A nanobody against a Campylobacter phage tail assembly protein

The nanobody covered a surface of the Campylobacter phage tail assembly protein where strands, helices and a short loop met, mixing charged side chains with hydrophobic groups and exposed backbone.

Target sequence: MAKAKSNVVEENGNQYTVIALSDGREIKIRHPKGKDLRFAMNGSGGNDADIVFKLSSTLTCLSLDELDELQAKDCSLIIKEVAAFLA

Starting nanobody: EVQLVESGGGLVQPGGSLTLSCAASGFTFSDYIMAWYRQAPGKKRELVAGVSDDGFTQYMDSVKGRFTISRDNAKNSVYLQMNSLRAEDTAVYYCAALPPPYGGRDSDYWGQGTLVTVSS

Modelled complex:
Amino acid sequence: MAKAKSNVVEENGNQYTVIALSDGREIKIRHPKGKDLRFAMNGSGGNDADIVFKLSSTLTCLSLDELDELQAKDCSLIIKEVAAFLA
Amino acid sequence: EVQLVESGGGLVQPGGSLTLSCAASGFTFSDYIMAWYRQAPGKKRELVAGVSDDGFTQYMDSVKGRFTISRDNAKNSVYLQMNSLRAEDTAVYYCAALPPPYGGRDSDYWGQGTLVTVSS
Repeated sequence: MAKAKSNVVEENGNQYTVIALSDGREIKIRHPKGKDLRFAMNGSGGNDADIVFKLSSTLTCLSLDELDELQAKDCSLIIKEVAAFLA
Repeated sequence: EVQLVESGGGLVQPGGSLTLSCAASGFTFSDYIMAWYRQAPGKKRELVAGVSDDGFTQYMDSVKGRFTISRDNAKNSVYLQMNSLRAEDTAVYYCAALPPPYGGRDSDYWGQGTLVTVSS
């Protein structure tokens, strides 16, 4: 059964967005709650890049090392989707 | 004093099933994303599955529909149910606790690994 209008789905009380990476992998990105934002901001020393990567790691369950190893295009896709939740 | 202790690995035939368990101690379990990684000979360690405390899961594509990750925060444990095993699933499987979702602790914790061998 296909839902054609959006990539937003629910699983175990969490909503997430599915994106396709250039290598063919599908990555789920959980929609953040306020606590995720507070966590990413707290302890990062005001470093926006550190905040965004922590949040991206939290929302995908990918380690920081895995995010670092992605092609920049794919990493950017993840970060763009994460940033869109904050707009 | 952090410990992650994996168990449940072994030799299994293709199409078979195994359940991996990981018992954690020495940290606030519910603060961490828990994950299973695997490393086959000559390969980089790769994520198999991860689960947040809210139940959000992520799986590598090749295991979707065959493997299920779960956690029991009351028992400080994470599990990996592996069904329809294939030869390419042969690897050492590691339990990991990934960057904490609630604080500025940047360290990952890793277990020692449990070997899963799938061969006919």

All structures and binding effects here were predicted by computation, and none was measured in a laboratory. Each variant was made from the best design so far, called the reference, and compared with it. Numbering runs sequentially along each chain, without an antibody scheme, and residues belong to the nanobody unless marked as the target's.

D53E+T57W ranked far lower than the starting design. In CDR2, D53 had only grazed target K35, while T57 had hydrogen-bonded to target K28 through both backbone and side chain. The variant had no reliable pose. Replacing a small hydroxyl side chain with an indole may have disrupted that site, although neither mutation was tested alone.

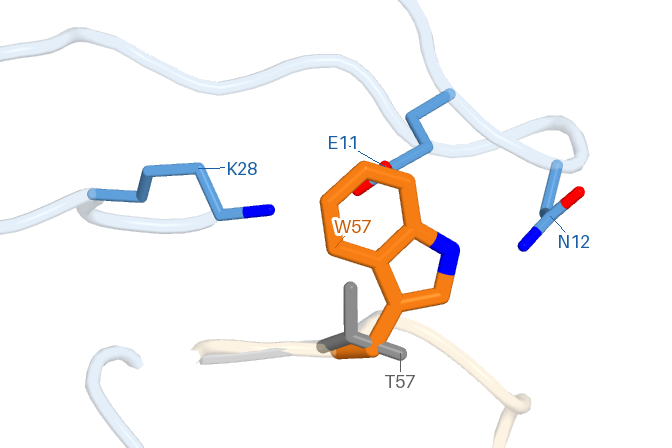
T57W laid onto the reference pose near target E11, N12 and K28, with the old side chain gray, the new one orange and target residues blue. Dashes in these pictures mark polar contacts in a single prediction; a bond that most other predictions lack is treated as absent in the text.

G50L was computed to be strongly unfavorable. This CDR2 glycine had lightly touched target C61, and the leucine variant could not be placed with confidence. There was probably too little room for a large side chain.

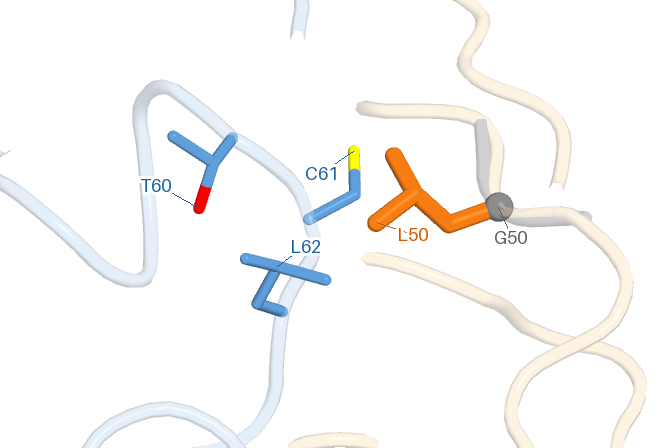
G50L on the reference pose, beside target T60, C61 and L62.

P99G left the ranking about the same and was not kept. Neither residue made steady target contact from this CDR3 position. Framework D61 lost its hydrogen bond to the backbone of target E26, apparently at little cost.

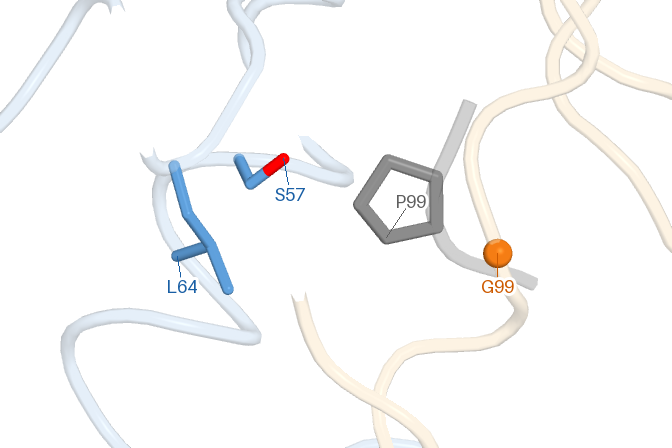
P99G with target S57 and L64.

Q58N+P100L was expected to hurt greatly. Q58 in CDR2 had rested against target I27 and K28 and hydrogen-bonded to the backbone of target K28 and T60, whereas P100 in CDR3 had no lasting contact. No dependable pose emerged, and the old contacts made Q58N the likelier cause.

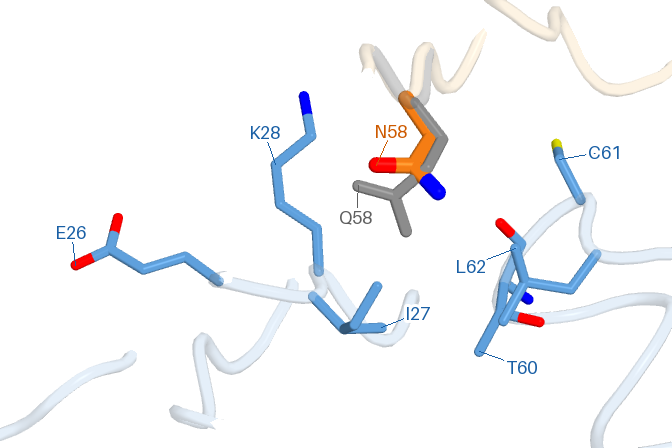
Q58N overlaid on the reference pose near target I27, K28 and T60.

F56M+P101F ranked far below the reference. The F56 ring in CDR2 had lain against target Y16, K28, R30, T60 and C61, and P101 in CDR3 against target T58. The variant's placement was uncertain. Methionine may have been a poor substitute for a flat ring, or phenylalanine too bulky for the proline's site.

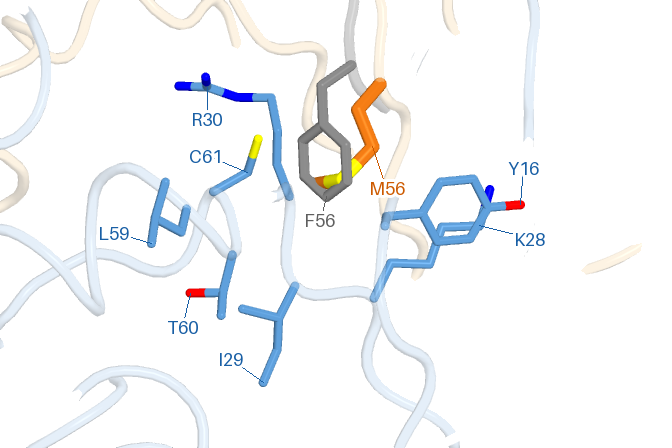
F56M among target Y16, K28, R30, T60 and C61.

Q58N alone was computed to be highly unfavorable. It gave no trustworthy pose, even with P100 intact. Asparagine keeps the amide but is one methylene shorter, so it probably could not span the backbone groups of target K28 and T60 as glutamine had.

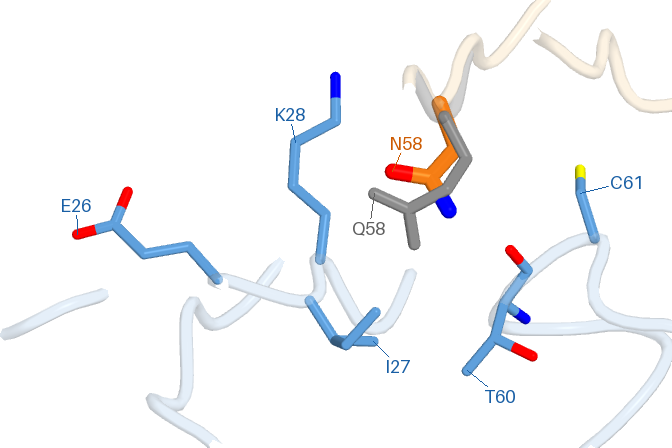
Q58N on the reference pose, with target E26, I27, K28, T60 and C61.

With S52R, the design ranked much lower. The small CDR2 serine had brushed target R30 and C61, and the variant could not be reliably positioned. Arginine plausibly crowded the site and brought positive charge too near target R30.

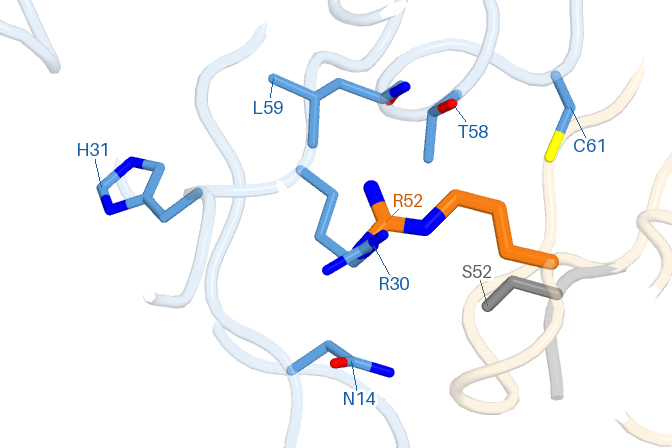
S52R laid onto the reference pose near target R30 and C61.

D53K was expected to hurt. The aspartate had sat at the edge of contact with target K35, so reversing its charge may have turned a weak attraction into repulsion. No reliable pose was available to confirm this.

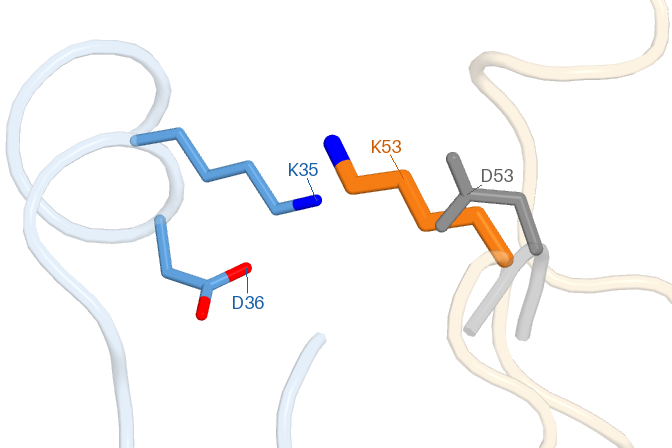
D53K beside target K35 and D36.

Q58L+Y102W ranked far lower. Leucine lacks the amide with which Q58 had bonded to the target backbone, while Y102 in CDR3 had only skimmed target F39. The new arrangement was uncertain, and the lost amide was a plausible cause, although tryptophan may have contributed.

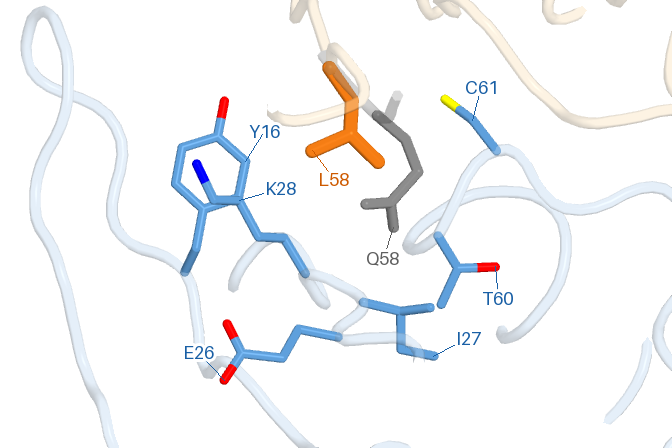
Q58L with target I27, K28 and T60.

Y102E was computed to be strongly favorable and became the reference. The glutamate only grazed target G43 and K54, but target F39, which the tyrosine had brushed, now met D31 and Y32 of CDR1. Framework Y37 gained a hydrogen bond to the backbone of target S63, while F56 lost contact with target T60, and D61 with target R25 and E26. Removing the ring may have let the nanobody settle around target F39, perhaps aided by attraction between glutamate and target K54.

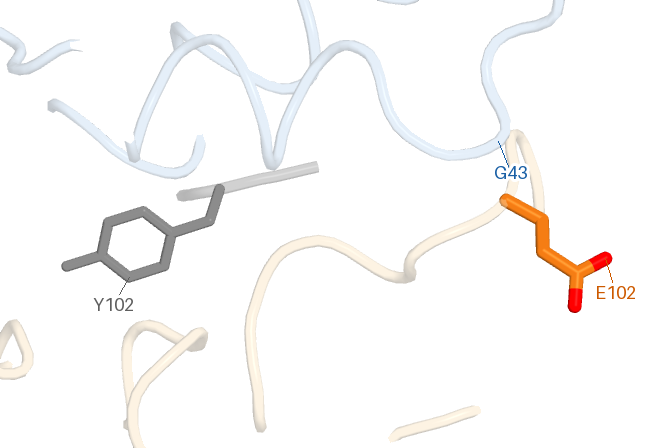
Y102E near target G43, with the earlier nanobody laid onto the new pose.

I33A+Q58N ranked about level with the new reference and was not carried forward. I33 in CDR1 had pressed against target T58 and C61, whereas alanine scarcely reached target T58. N58 still touched target K28 but lacked glutamine's hydrogen bonds. The pose shifted, bringing Y37 against target S63 and S52 against target R30, and breaking the T57 backbone bond to target K28. A smaller residue 33 may have offset the shorter amide, but the background had also changed since Q58N was tried alone.

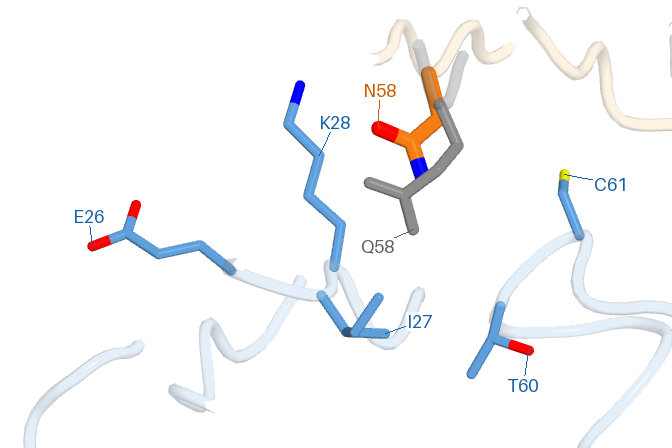
Q58N near target I27, K28, T60 and C61.

I33Y+P99T was expected to hurt severely. In the reference, I33 lay against target T58 and C61, and P99 now nestled among target F39, K54, S57 and L64. The variant lacked a dependable pose. Crowding by tyrosine, loss of the proline ring, or both could have been responsible.

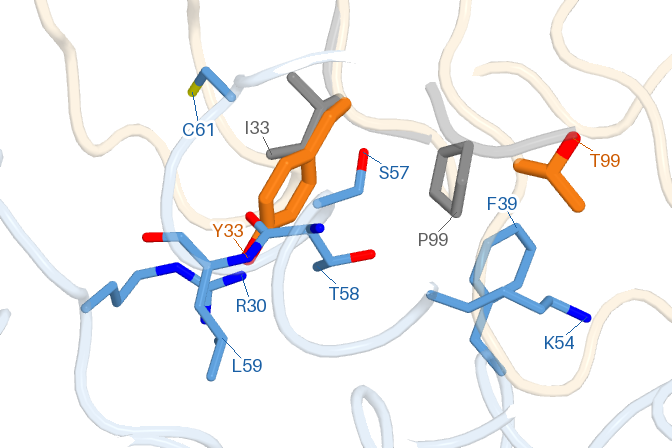
I33Y+P99T on the reference pose, with target F39, K54, S57, T58 and C61.

P99G, tried on the Y102E background, ranked far lower. Glycine kept only a glancing contact with target K54. Y32 also came away from target F39 and P100 from target L64, and a new salt bridge from D54 to target R30 did not make up the difference. Proline appeared to matter more now that its ring lay in the interface.

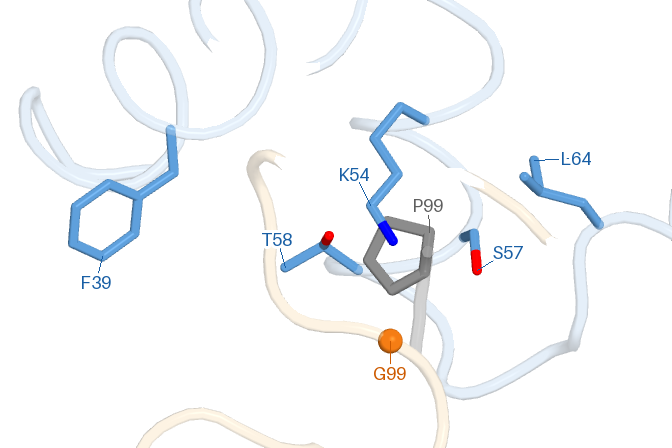
P99G among target F39, K54, S57 and L64.

Y32F+I33S ranked higher and became the reference. F32 kept the aromatic contact with target F39, while S33 exchanged isoleucine's packing for a hydrogen bond to the backbone of target T58. Y37 gained packing against target S63 and L98 against target L62. D54 switched its salt bridge from target K33 to target R30, and F56 and Q58 left target C61. The serine's bond was an attractive explanation, but the two mutations were never separated.

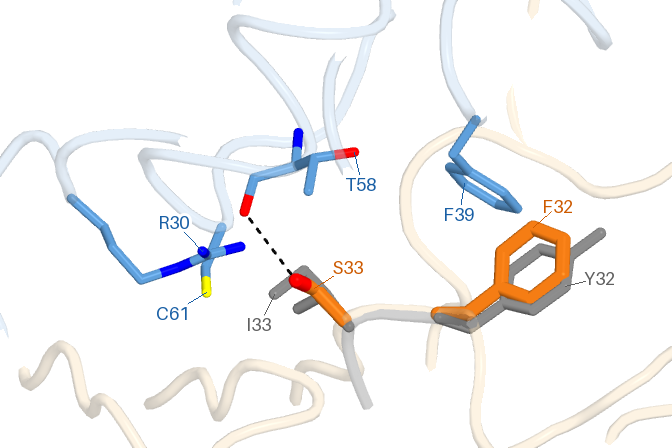
Y32F+I33S with target R30, F39, T58 and C61.

On this background, Q58N was computed to be unfavorable. Asparagine still touched target K28 and bonded to the backbone of target T60, but lost the packing against target I27 and the bond to the target K28 backbone. The T57 backbone bond to target K28 went too. The shorter side chain seemed able to hold only one side of the site.

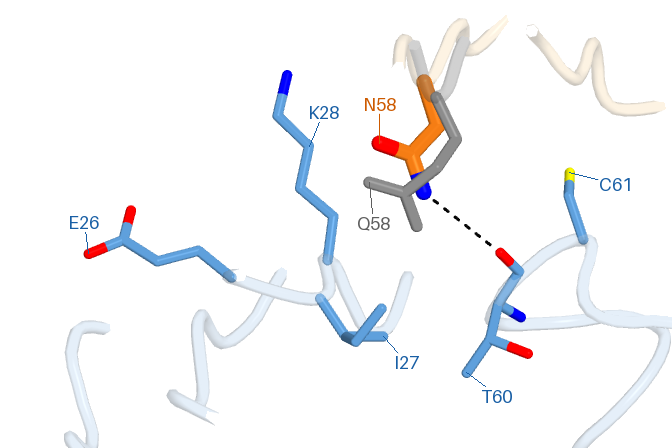
Q58N beside target E26, I27, K28, T60 and C61.

P99G+G104P was expected neither to help nor to hurt, and the reference stayed. Proline's packing against target F39 and K54 gave way to faint glycine contacts, and residue 104 in CDR3 lost its light touch on target G43 and K54. Y37 gained a hydrogen bond to target S63, P101 met target N42, and D106 moved away from the like-charged target D50. These changes, or stiffening of the loop by P104, may have compensated for losing P99.

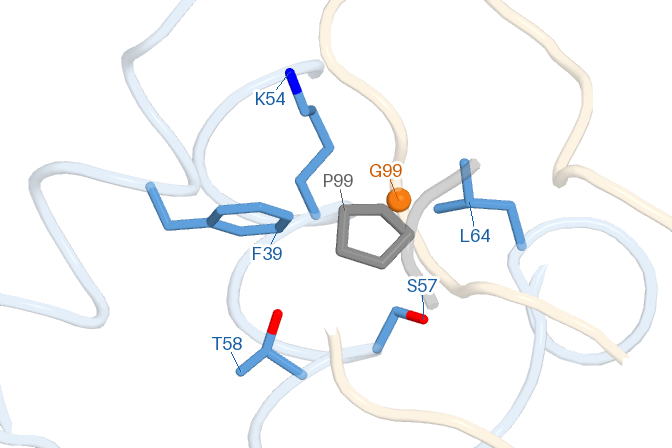
P99G with target F39, K54, S57, T58 and L64.

G50Y+L98I ranked far below the reference. G50 had just reached target C61, and L98 in CDR3 had covered the target loop of C61, L62 and S63. No reliable pose was found. As with G50L, bulk at position 50 was a likely problem, though isoleucine's different branching could also have mattered.

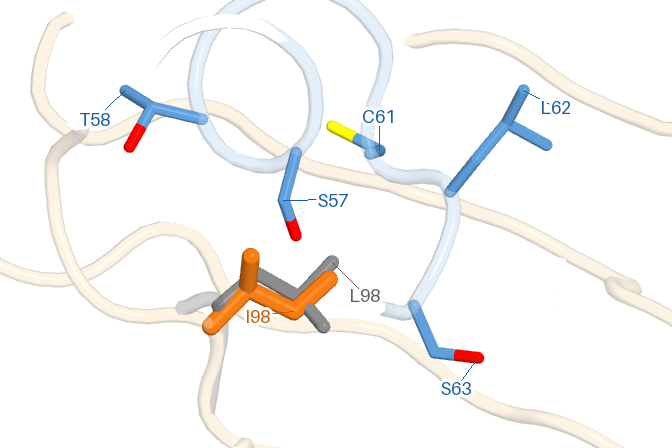
L98I laid onto the reference pose near target C61, L62 and S63.

The best design overall carried Y32F+I33S+Y102E. It ranked far higher than the start, and its interface was predicted with confidence.

Final nanobody: EVQLVESGGGLVQPGGSLTLSCAASGFTFSDFSMAWYRQAPGKKRELVAGVSDDGFTQYMDSVKGRFTISRDNAKNSVYLQMNSLRAEDTAVYYCAALPPPEGGRDSDYWGQGTLVTVSS

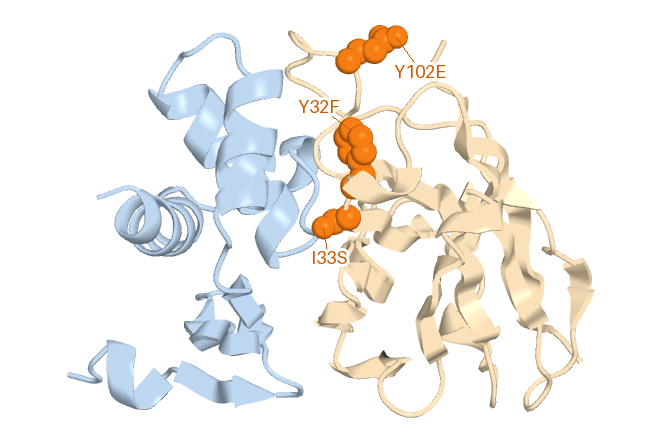
The final complex, with the target pale blue, the nanobody pale orange and the side chains that differ from the start as orange spheres.

The predictions favored a CDR2 fitted closely to the target strands. Glutamine at 58 had the reach to bond to the backbone of target K28 and T60, the T57 backbone bonded to target K28, and an aromatic ring at 56 lay against target Y16, K28 and R30. Acidic residues at 53 and 54 paired with target K35 and R30. Along the target stretch from C61 to E66, L47, L98 and P100 supplied hydrophobic packing and Y37, D108 and W110 supplied hydrogen bonds, although none of these was mutated alone.

The clearest predicted gain came from glutamate in place of tyrosine at 102, with target F39 then covered by D31, an aromatic residue at 32 and proline at 99. A small hydrogen-bonding serine at 33 was favored in combination with F32. The predictions argued against bulk at 50, long positive side chains at 52 or 53 and, less certainly, large rings at 33 or 57. Shortening Q58, or removing P99 once it lay against the target, was tolerated only alongside a second mutation and brought no predicted gain.